User: One tryptophan stands out on this target, sitting in a strand with its broad aromatic face open to a partner. What are we designing against, and from what starting point?

Reply: The target is the ribosomal silencing factor RsfS from Cyanophyceae, and the binder is a 69-residue minibinder. All structures here are modelled, and every verdict on binding is a prediction drawn from the computed interface, not a measurement.

User: Here are the two sequences.
Target: MSENLPSSPTLVSNNAAKEDESKIAAMLAAEAADDRKGGDILLLDVAEVSYLADYFVIVTGFSKAQVRAIAQSIQEKLETQLQRVPRQIEGQAEGTWVLLDYGDLIVHILMSQEREFYNLEAFWGHAETIKYPLAS
Starting binder: MTIEELLEKIEEALEMSPEEAAKMAEEVAKEAKKDESLFNEGMALRGVGGEPEGLEKLAEMLEERLKNQ

This is the structural model for those sequences.
Amino acid sequence: MSENLPSSPTLVSNNAAKEDESKIAAMLAAEAADDRKGGDILLLDVAEVSYLADYFVIVTGFSKAQVRAIAQSIQEKLETQLQRVPRQIEGQAEGTWVLLDYGDLIVHILMSQEREFYNLEAFWGHAETIKYPLAS
Amino acid sequence: MTIEELLEKIEEALEMSPEEAAKMAEEVAKEAKKDESLFNEGMALRGVGGEPEGLEKLAEMLEERLKNQ
């Protein structure tokens, strides 16, 4: 018998369960980015302040090759563990800024110059932020 | 698409509800990215969506580019 019964304490509403799924996806994306040495990995809980998504994940890549590798790592992890594929992928050919759009989760992977100049996380300064990795 | 045209669209989005602005931002971003010189602005617009503070900052950045043309 498994000690991790799925019927234990998920007594919250369907909306809370869907928010957990989006957070799980965001955390896995962050893990996949970290597996490829992505920098300054940040998760933004934007569900209450954005129409677009529930979570943003922002990752710095330090070369075009690394940006693309991080994007691939995220896609592989989310597909294998959550059976999710992106609705849209933008910027892969350029490699300086790749966007993965999963609907409820949007991932931005960009080089440090672009991240510093555009400073996307500042636009969402009212969102709750989570730095990855979490304190262990 | 030109810097002036992109700025006009962002200014129009600032007069909309966040939901309407987000839809417009998505369409405008697709067009902006066709011009390599506006690719990053198109991507930033996707990251901002309809959020008014983000749209204002992006408009300011574009205005600065126009002054330095």
The tryptophan is target Trp97. What surrounds it?

Reply: Nonpolar and aromatic neighbours: target Leu99, Tyr118, Leu120 and Phe123. Charged Glu90 and Asp101 lie toward one side, and Tyr51 and Trp124 sit in loops. The binder's helix 3 covers most of this, with helices 2 and 4 flanking it.

User: Trial 1 is F39R/E41W, in helix 3. Binder Phe39 packs against target Gly91, and Glu41 hydrogen-bonds to Tyr118. So if I introduce the pair, does predicted binding go down?

Reply: No, it is predicted to hold steady, so the starting design remains the running best. Arg39 now lies against Glu94, and Trp41 covers Phe117 and Tyr118. Perhaps the new charge pairing and aromatic contact merely offset what is lost.

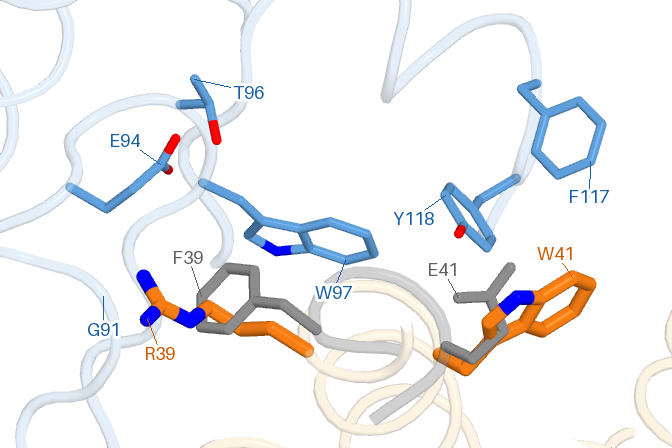
F39R/E41W near target Gly91, Glu94, Trp97, Phe117 and Tyr118, with old side chains gray, new ones orange and target residues blue. In every panel, a dashed line is a polar contact in that particular model; the text follows the consensus of the predictions, so the two can differ.

User: Trial 2 is N40L/E53Q. Asn40 packs on Trp97 and Tyr118; Glu53, in helix 4, only grazes Phe123 and His126. Is this variant predicted to bind the target more strongly?

Reply: No, it appears comparable, and the running best stays. Leu40 keeps both aromatic contacts and adds Glu114, while Gln53 hydrogen-bonds to His126. Binder Ala22 loses Leu52, which may cancel some of the gain.

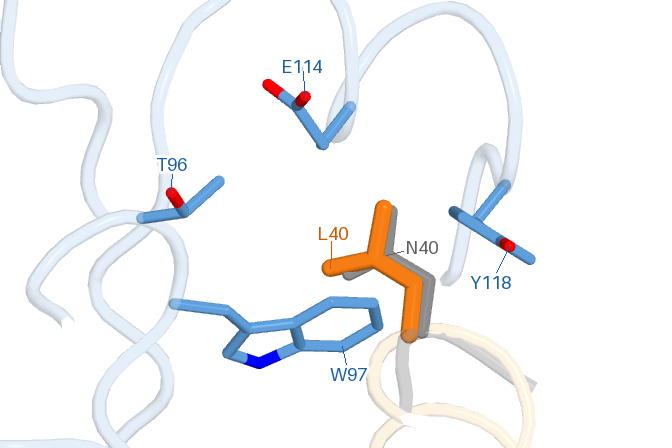
N40L beside target Trp97, Glu114 and Tyr118.

User: Trial 3 is G47A/E51N. Gly47 makes a backbone hydrogen bond to Trp124, and Glu51, in the loop after helix 3, packs on that same tryptophan. Might the variant be expected to bind more poorly?

Reply: No; it should bind better, and both substitutions carry forward. Ala47 rests on Leu120 and Phe123. Asn51 keeps Trp124, and its side chain hydrogen-bonds to the backbone of Phe123. The added methyl group probably suits this nonpolar patch, though the trial can't separate the two changes.

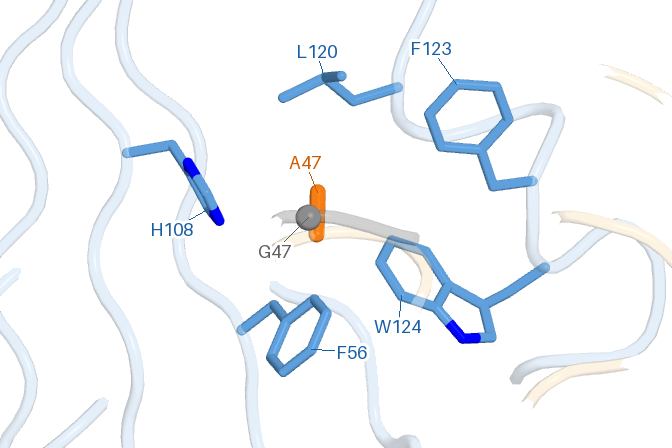
G47A beside target Leu120, Phe123 and Trp124.

User: Trial 4 is E19D/K33I/R46M. Glu19 hydrogen-bonds to Tyr51, Lys33 forms a salt bridge with Glu90, and Arg46 pairs with Glu90 and Asp101 while lying on Leu99. Good or bad for predicted binding?

Reply: Neither good nor bad, so nothing carries forward. Asp19 loses the target, while Ile33 packs on Glu90 and Met46 on Glu90 and Leu99. Phe39 also gains Gly91 and Glu94. The new packing may compensate for the lost charge pairs.

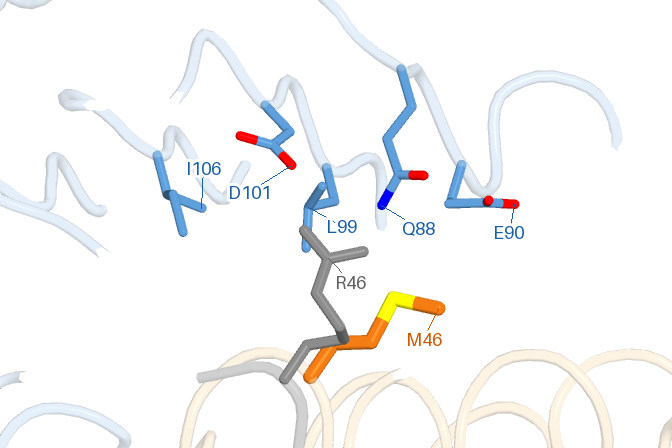
R46M beside target Glu90, Leu99 and Asp101.

User: Trial 5 is K33A/E41L/A44L. Lys33 pairs with Glu90, Glu41 hydrogen-bonds to Tyr118, and Ala44 touches Tyr118 and Phe123. Sort it into one of three bins: stronger binder, weaker binder, or no change.

Reply: Weaker binder, by prediction; the running best is unchanged. Ala33 reaches nothing, Leu41 hardly meets Tyr118, and Leu44 keeps only Phe123. Ala47 also loses Leu120, and Asn51 its hydrogen bond. The lost polar interactions are a likely cause, but the three changes can't be ranked.

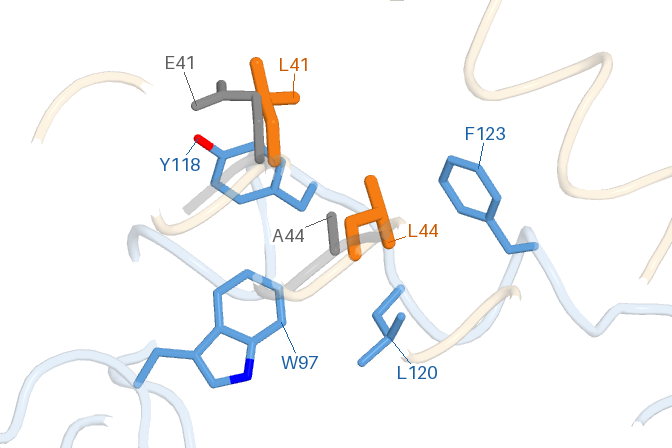
A44L/E41L beside target Trp97, Tyr118, Leu120 and Phe123.

User: Trial 6 is E53D alone. In the running best, Glu53 hydrogen-bonds to His126 and packs on it. Categorise the change: affinity-enhancing, affinity-reducing, or affinity-neutral.

Reply: Affinity-neutral, as predicted, so Glu53 stays. The shorter Asp53 makes only slight contact with Phe123 and His126, and Ala22 loses Leu52. The His126 interaction seems to contribute little.

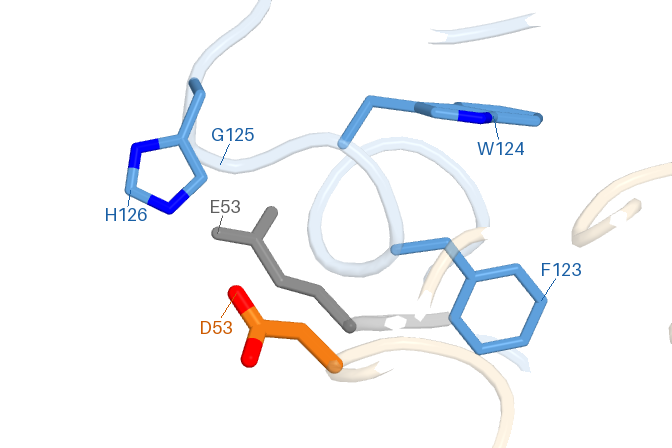
E53D beside target Phe123 and His126.

User: Trial 7 is R46D/A47L/G54K. Arg46 pairs with Glu90 and Asp101 and covers Leu99, Ala47 touches Leu120 and Phe123, and Gly54 just brushes Phe123. So if I introduce all three, does predicted binding go down?

Reply: Yes, it is predicted to drop, and none is kept. Asp46 sits near Glu90, Leu47 moves to Trp97 and His108, and Lys54 packs on Phe123. The whole pose shifts, losing contacts to Tyr51 and Leu52. Like charges at Glu90 plausibly contribute, although the changes came together.

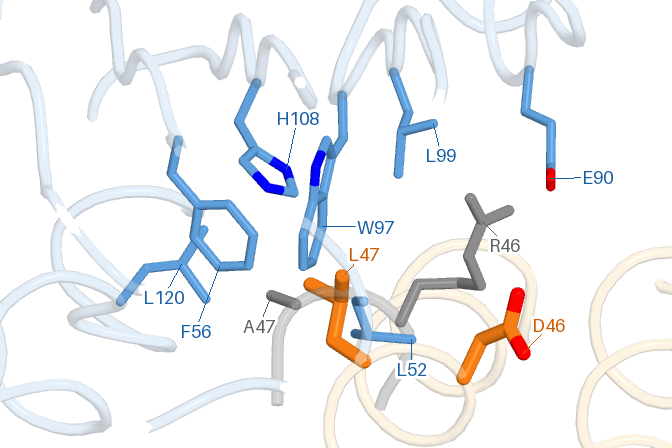
A47L/R46D beside target Glu90, Trp97, His108 and Leu120.

User: Trial 8 is M43E/R46Q/E53I. Met43 packs on Glu90, Trp97, Val98 and Leu99; Arg46 has its two salt bridges and Leu99; Glu53 holds His126. Is this variant predicted to bind more strongly?

Reply: No, it appears to bind far more weakly, and the running best stands. The model gives no placement reliable enough to read new contacts from. One suspicion is Glu43, which would put a negative charge among nonpolar residues and near Glu90, but the set doesn't isolate it.

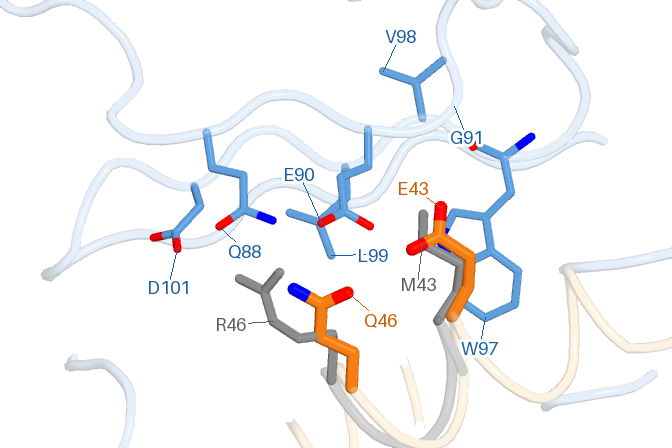
M43E/R46Q beside target Glu90, Trp97, Leu99 and Asp101.

User: Trial 9 is A44N/E53M. Ala44 touches Tyr118 and Phe123, and Glu53 interacts with His126. Might this pair be expected to bind more poorly?

Reply: Yes, poorer binding is expected, so neither is kept. Asn44 packs on Trp97 and Phe123 but leaves Tyr118, while Met53 scarcely meets His126. Contacts to Tyr51 and Leu52 go too, as does Asn51's hydrogen bond. A polar side chain may suit the aromatic pocket around position 44 badly.

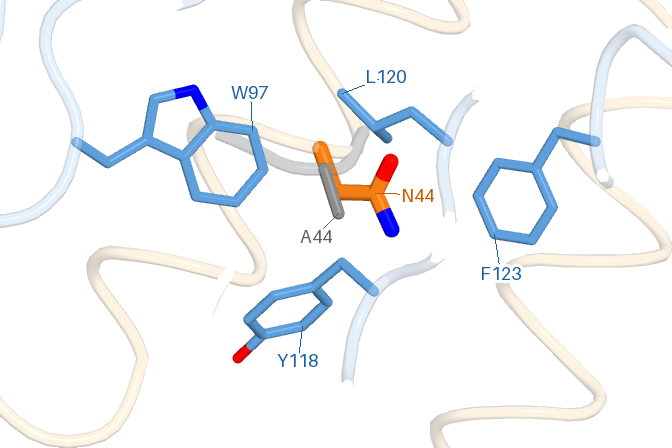
A44N beside target Trp97, Tyr118 and Phe123.

User: Trial 10 is A44F alone, at that same position, where alanine touches Tyr118 and Phe123. Good or bad for predicted binding?

Reply: Good: it is predicted to bind better, and Phe44 joins the running best. It spans Trp97, Tyr118, Leu120 and Phe123. Some neighbouring contacts disappear, including Glu41's hydrogen bond to Tyr118, but the large aromatic ring probably more than repays them.

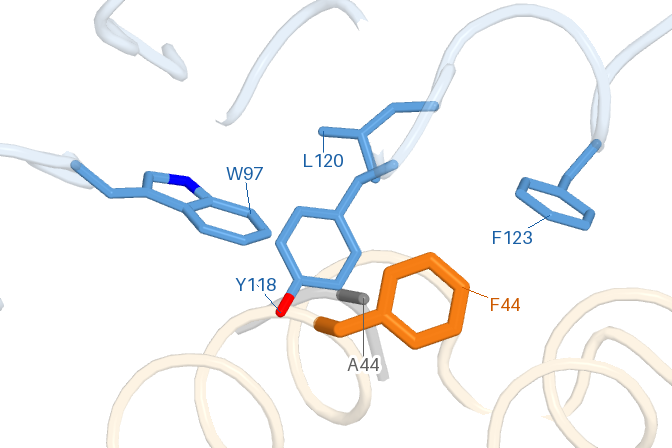
A44F beside target Trp97, Tyr118, Leu120 and Phe123.

User: Trial 11 is F44Y/A47V/M61W. Phe44 has those four contacts, Ala47 now touches Leu120, and Met61, in helix 4, packs on Phe117 and Tyr118. Stronger binder, weaker binder, or no change?

Reply: Weaker binder, by prediction, so all three are dropped. Tyr44 loses Phe123, Val47 swaps Leu120 for Trp124, and Trp61 keeps Met61's contacts. Asn51 also loses its hydrogen bond. Tyrosine's added polarity may be unwelcome, but this trial alone can't show that.

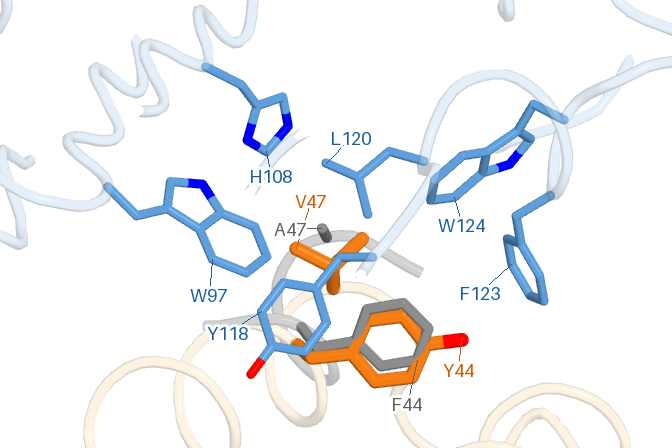
A47V/F44Y beside target Trp97, Tyr118, Leu120, Phe123 and Trp124.

User: Trial 12 is A47I/V48F. Ala47 touches Leu120 and Val48 touches Phe123. Affinity-enhancing, affinity-reducing, or affinity-neutral?

Reply: Affinity-reducing, as predicted; the running best stays. Yet Ile47 reaches Leu52, Trp97, Leu99, His108 and Trp124, and Phe48 reaches Leu120, Phe123 and Trp124. Contacts to Tyr51 and the backbone of Phe123 are lost, but the overall picture doesn't clearly explain the result. Excess bulk is a possibility.

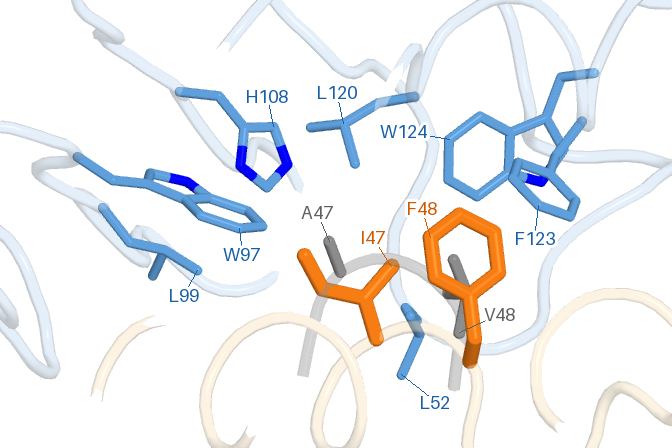
A47I/V48F beside target Trp97, Leu99, Leu120, Phe123 and Trp124.

User: Trial 13 is F44Y by itself, replacing the phenylalanine that spans Trp97, Tyr118, Leu120 and Phe123. So if I introduce it, does predicted binding go down?

Reply: Yes, it is predicted to drop, and Phe44 stays. Tyr44 keeps every contact but Phe123. With nothing else changed, the added hydroxyl is the likely culprit, being polar in a largely nonpolar setting.

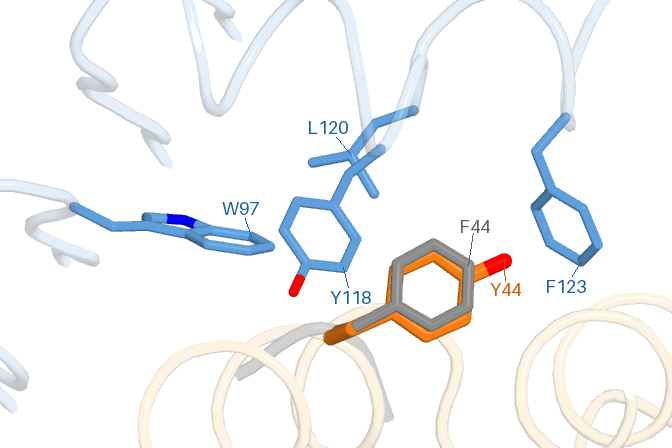
F44Y beside target Trp97, Tyr118, Leu120 and Phe123.

User: Trial 14 is P18L/R46Q. Pro18, in helix 2, packs on Tyr51; Arg46 pairs with Glu90 and Asp101 and lies on Leu99. Is the variant predicted to bind more strongly?

Reply: No, it appears to bind more weakly, so the running best keeps both original residues. Leu18 scarcely meets Tyr51, and Gln46 retains Leu99 without the salt bridges. Losing a positive charge beside two acidic residues is a reasonable explanation, though Leu18 may share the blame.

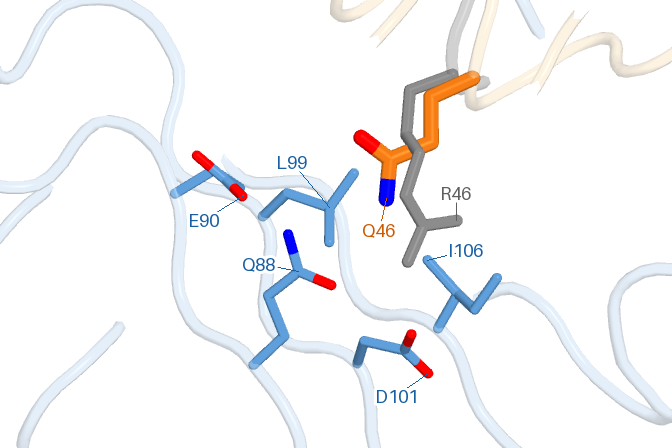
R46Q beside target Glu90, Leu99 and Asp101.

User: Trial 15 is N40D/E41L. Asn40 packs on Tyr118, while Glu41 now only skims it. Might the pair be expected to bind more poorly?

Reply: No; it should bind better, and both substitutions carry forward. Asp40 hydrogen-bonds to Tyr118, and Leu41 has no lasting target contact. Arg46 gives up Glu90 but keeps Asp101. The new hydrogen bond may help, though the pair was not split.

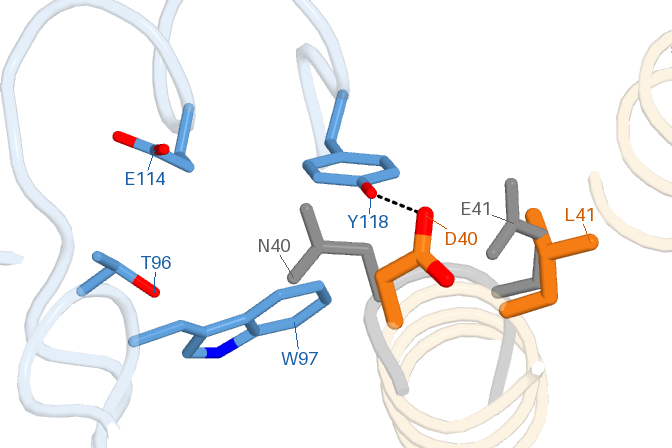
N40D/E41L beside target Trp97, Glu114 and Tyr118.

User: Trial 16 is I3L/E26Y/K33M. Ile3, in helix 1, and Glu26, in helix 2, touch nothing on the target; Lys33 packs on Glu90 and forms a salt bridge with it. Good or bad for predicted binding?

Reply: Good: stronger binding is predicted, and all three join the running best. Leu3 still touches nothing. Tyr26 packs on Gln88 and hydrogen-bonds to it, and Met33 packs on Glu90. Unchanged Lys30 now hydrogen-bonds to Gln88 and pairs with Glu90, perhaps replacing the charge lost at position 33.

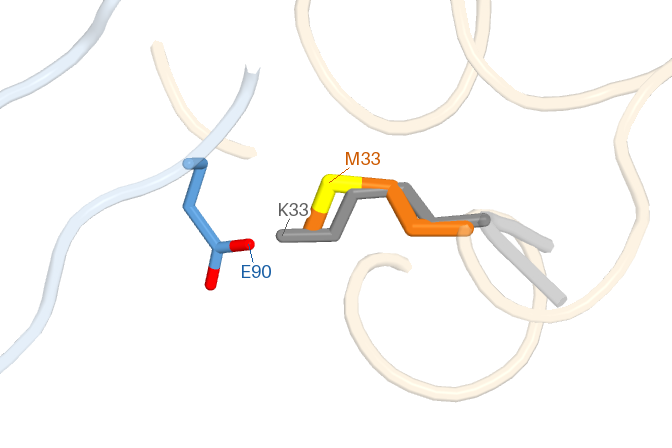
K33M beside target Glu90.

User: Trial 17 is K30R/A47I/E53Y. Lys30 has those contacts to Gln88 and Glu90, Ala47 touches Trp97 and Leu120, and Glu53 packs on Phe123. Stronger binder, weaker binder, or no change?

Reply: A much weaker binder, by prediction, so none is kept. Arg30 retains only the salt bridge, and Tyr53 hardly meets Phe123. Ile47 reaches Phe56, Ile58, His108 and Leu120, with a backbone hydrogen bond to Trp124. Extra bulk at position 47 may again be poorly tolerated, but the contacts don't settle it.

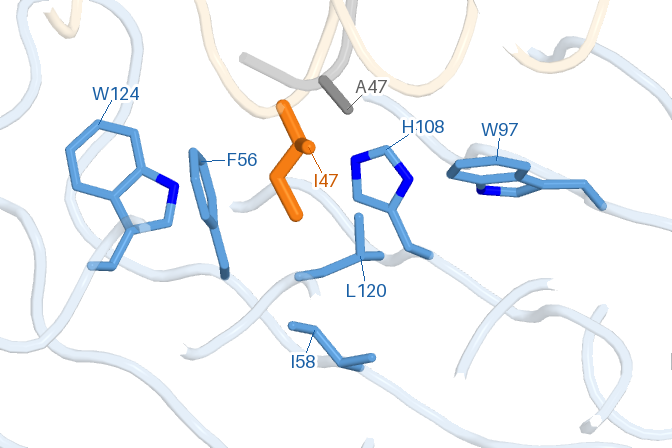
A47I beside target Phe56, Ile58, His108, Leu120 and Trp124.

User: Trial 18 is R46M alone. Arg46 packs on Leu99 and forms a salt bridge with Asp101. Affinity-enhancing, affinity-reducing, or affinity-neutral?

Reply: Affinity-reducing, as predicted, so Arg46 stays. Met46 keeps Leu99 but can't pair with Asp101. Nearby, Tyr26 trades Gln88 for Arg87 and Leu52, and Lys30 loses both Gln88 and Glu90. Loss of the positive charge is the simplest explanation.

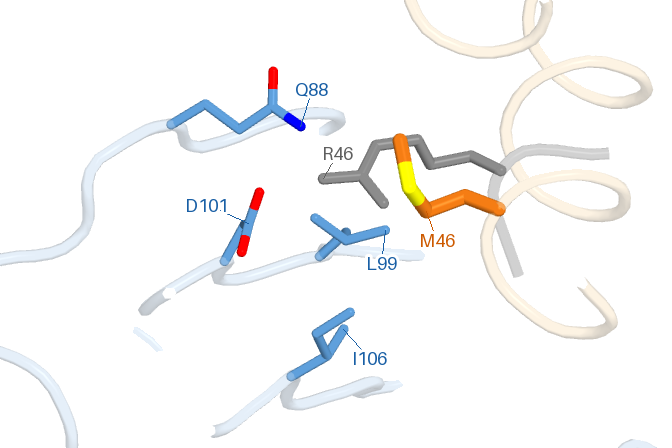
R46M beside target Gln88, Leu99 and Asp101.

User: Which design is the overall best?

Reply: The one from trial 16, predicted to bind far better than the start.
Final binder: MTLEELLEKIEEALEMSPEEAAKMAYEVAKEAMKDESLFDLGMFLRAVGGNPEGLEKLAEMLEERLKNQ

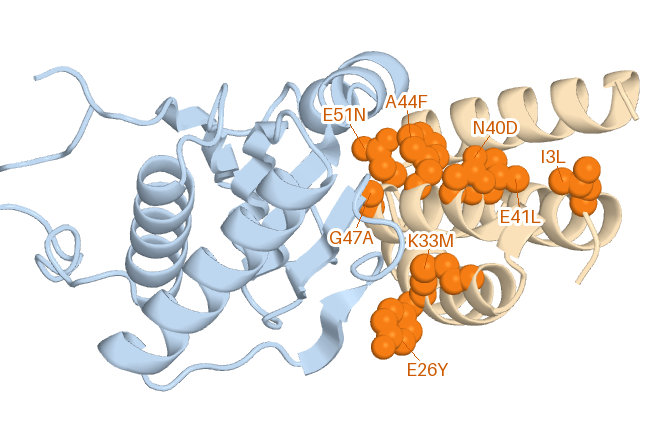
The whole final complex, with the target pale blue, the binder pale orange, and side chains that differ from the start as orange spheres.

User: So what does this target want from a binder?

Reply: The predictions favor a nonpolar helix 3 centred on Phe44, which covers Trp97, Tyr118, Leu120 and Phe123. Alanine and tyrosine there are each predicted weaker in single-change comparisons; leucine and asparagine appeared only in weaker combinations. Met43 should stay nonpolar, with the caution that glutamate was tried only alongside other changes.

Keep position 47 small. Alanine arrived in an improved pair, while valine, leucine and isoleucine all fell within weaker sets, even where they touched more of the target.

At the acidic edge, keep Arg46 for Asp101 and Leu99. Methionine there was neutral within an earlier set but weaker when tested alone in the later design. Lys30 can serve Glu90 and Gln88, with Tyr26 beside it and Met33 packing on Glu90. Avoid adding negative charge near Glu90.

Asp40 and Asn51 offer useful hydrogen bonds to Tyr118 and the backbone of Phe123, though each came with a partner change. Pro18 is worth keeping against Tyr51, with similar doubt. Position 53 looks more forgiving: shortening glutamate to aspartate made no predicted difference.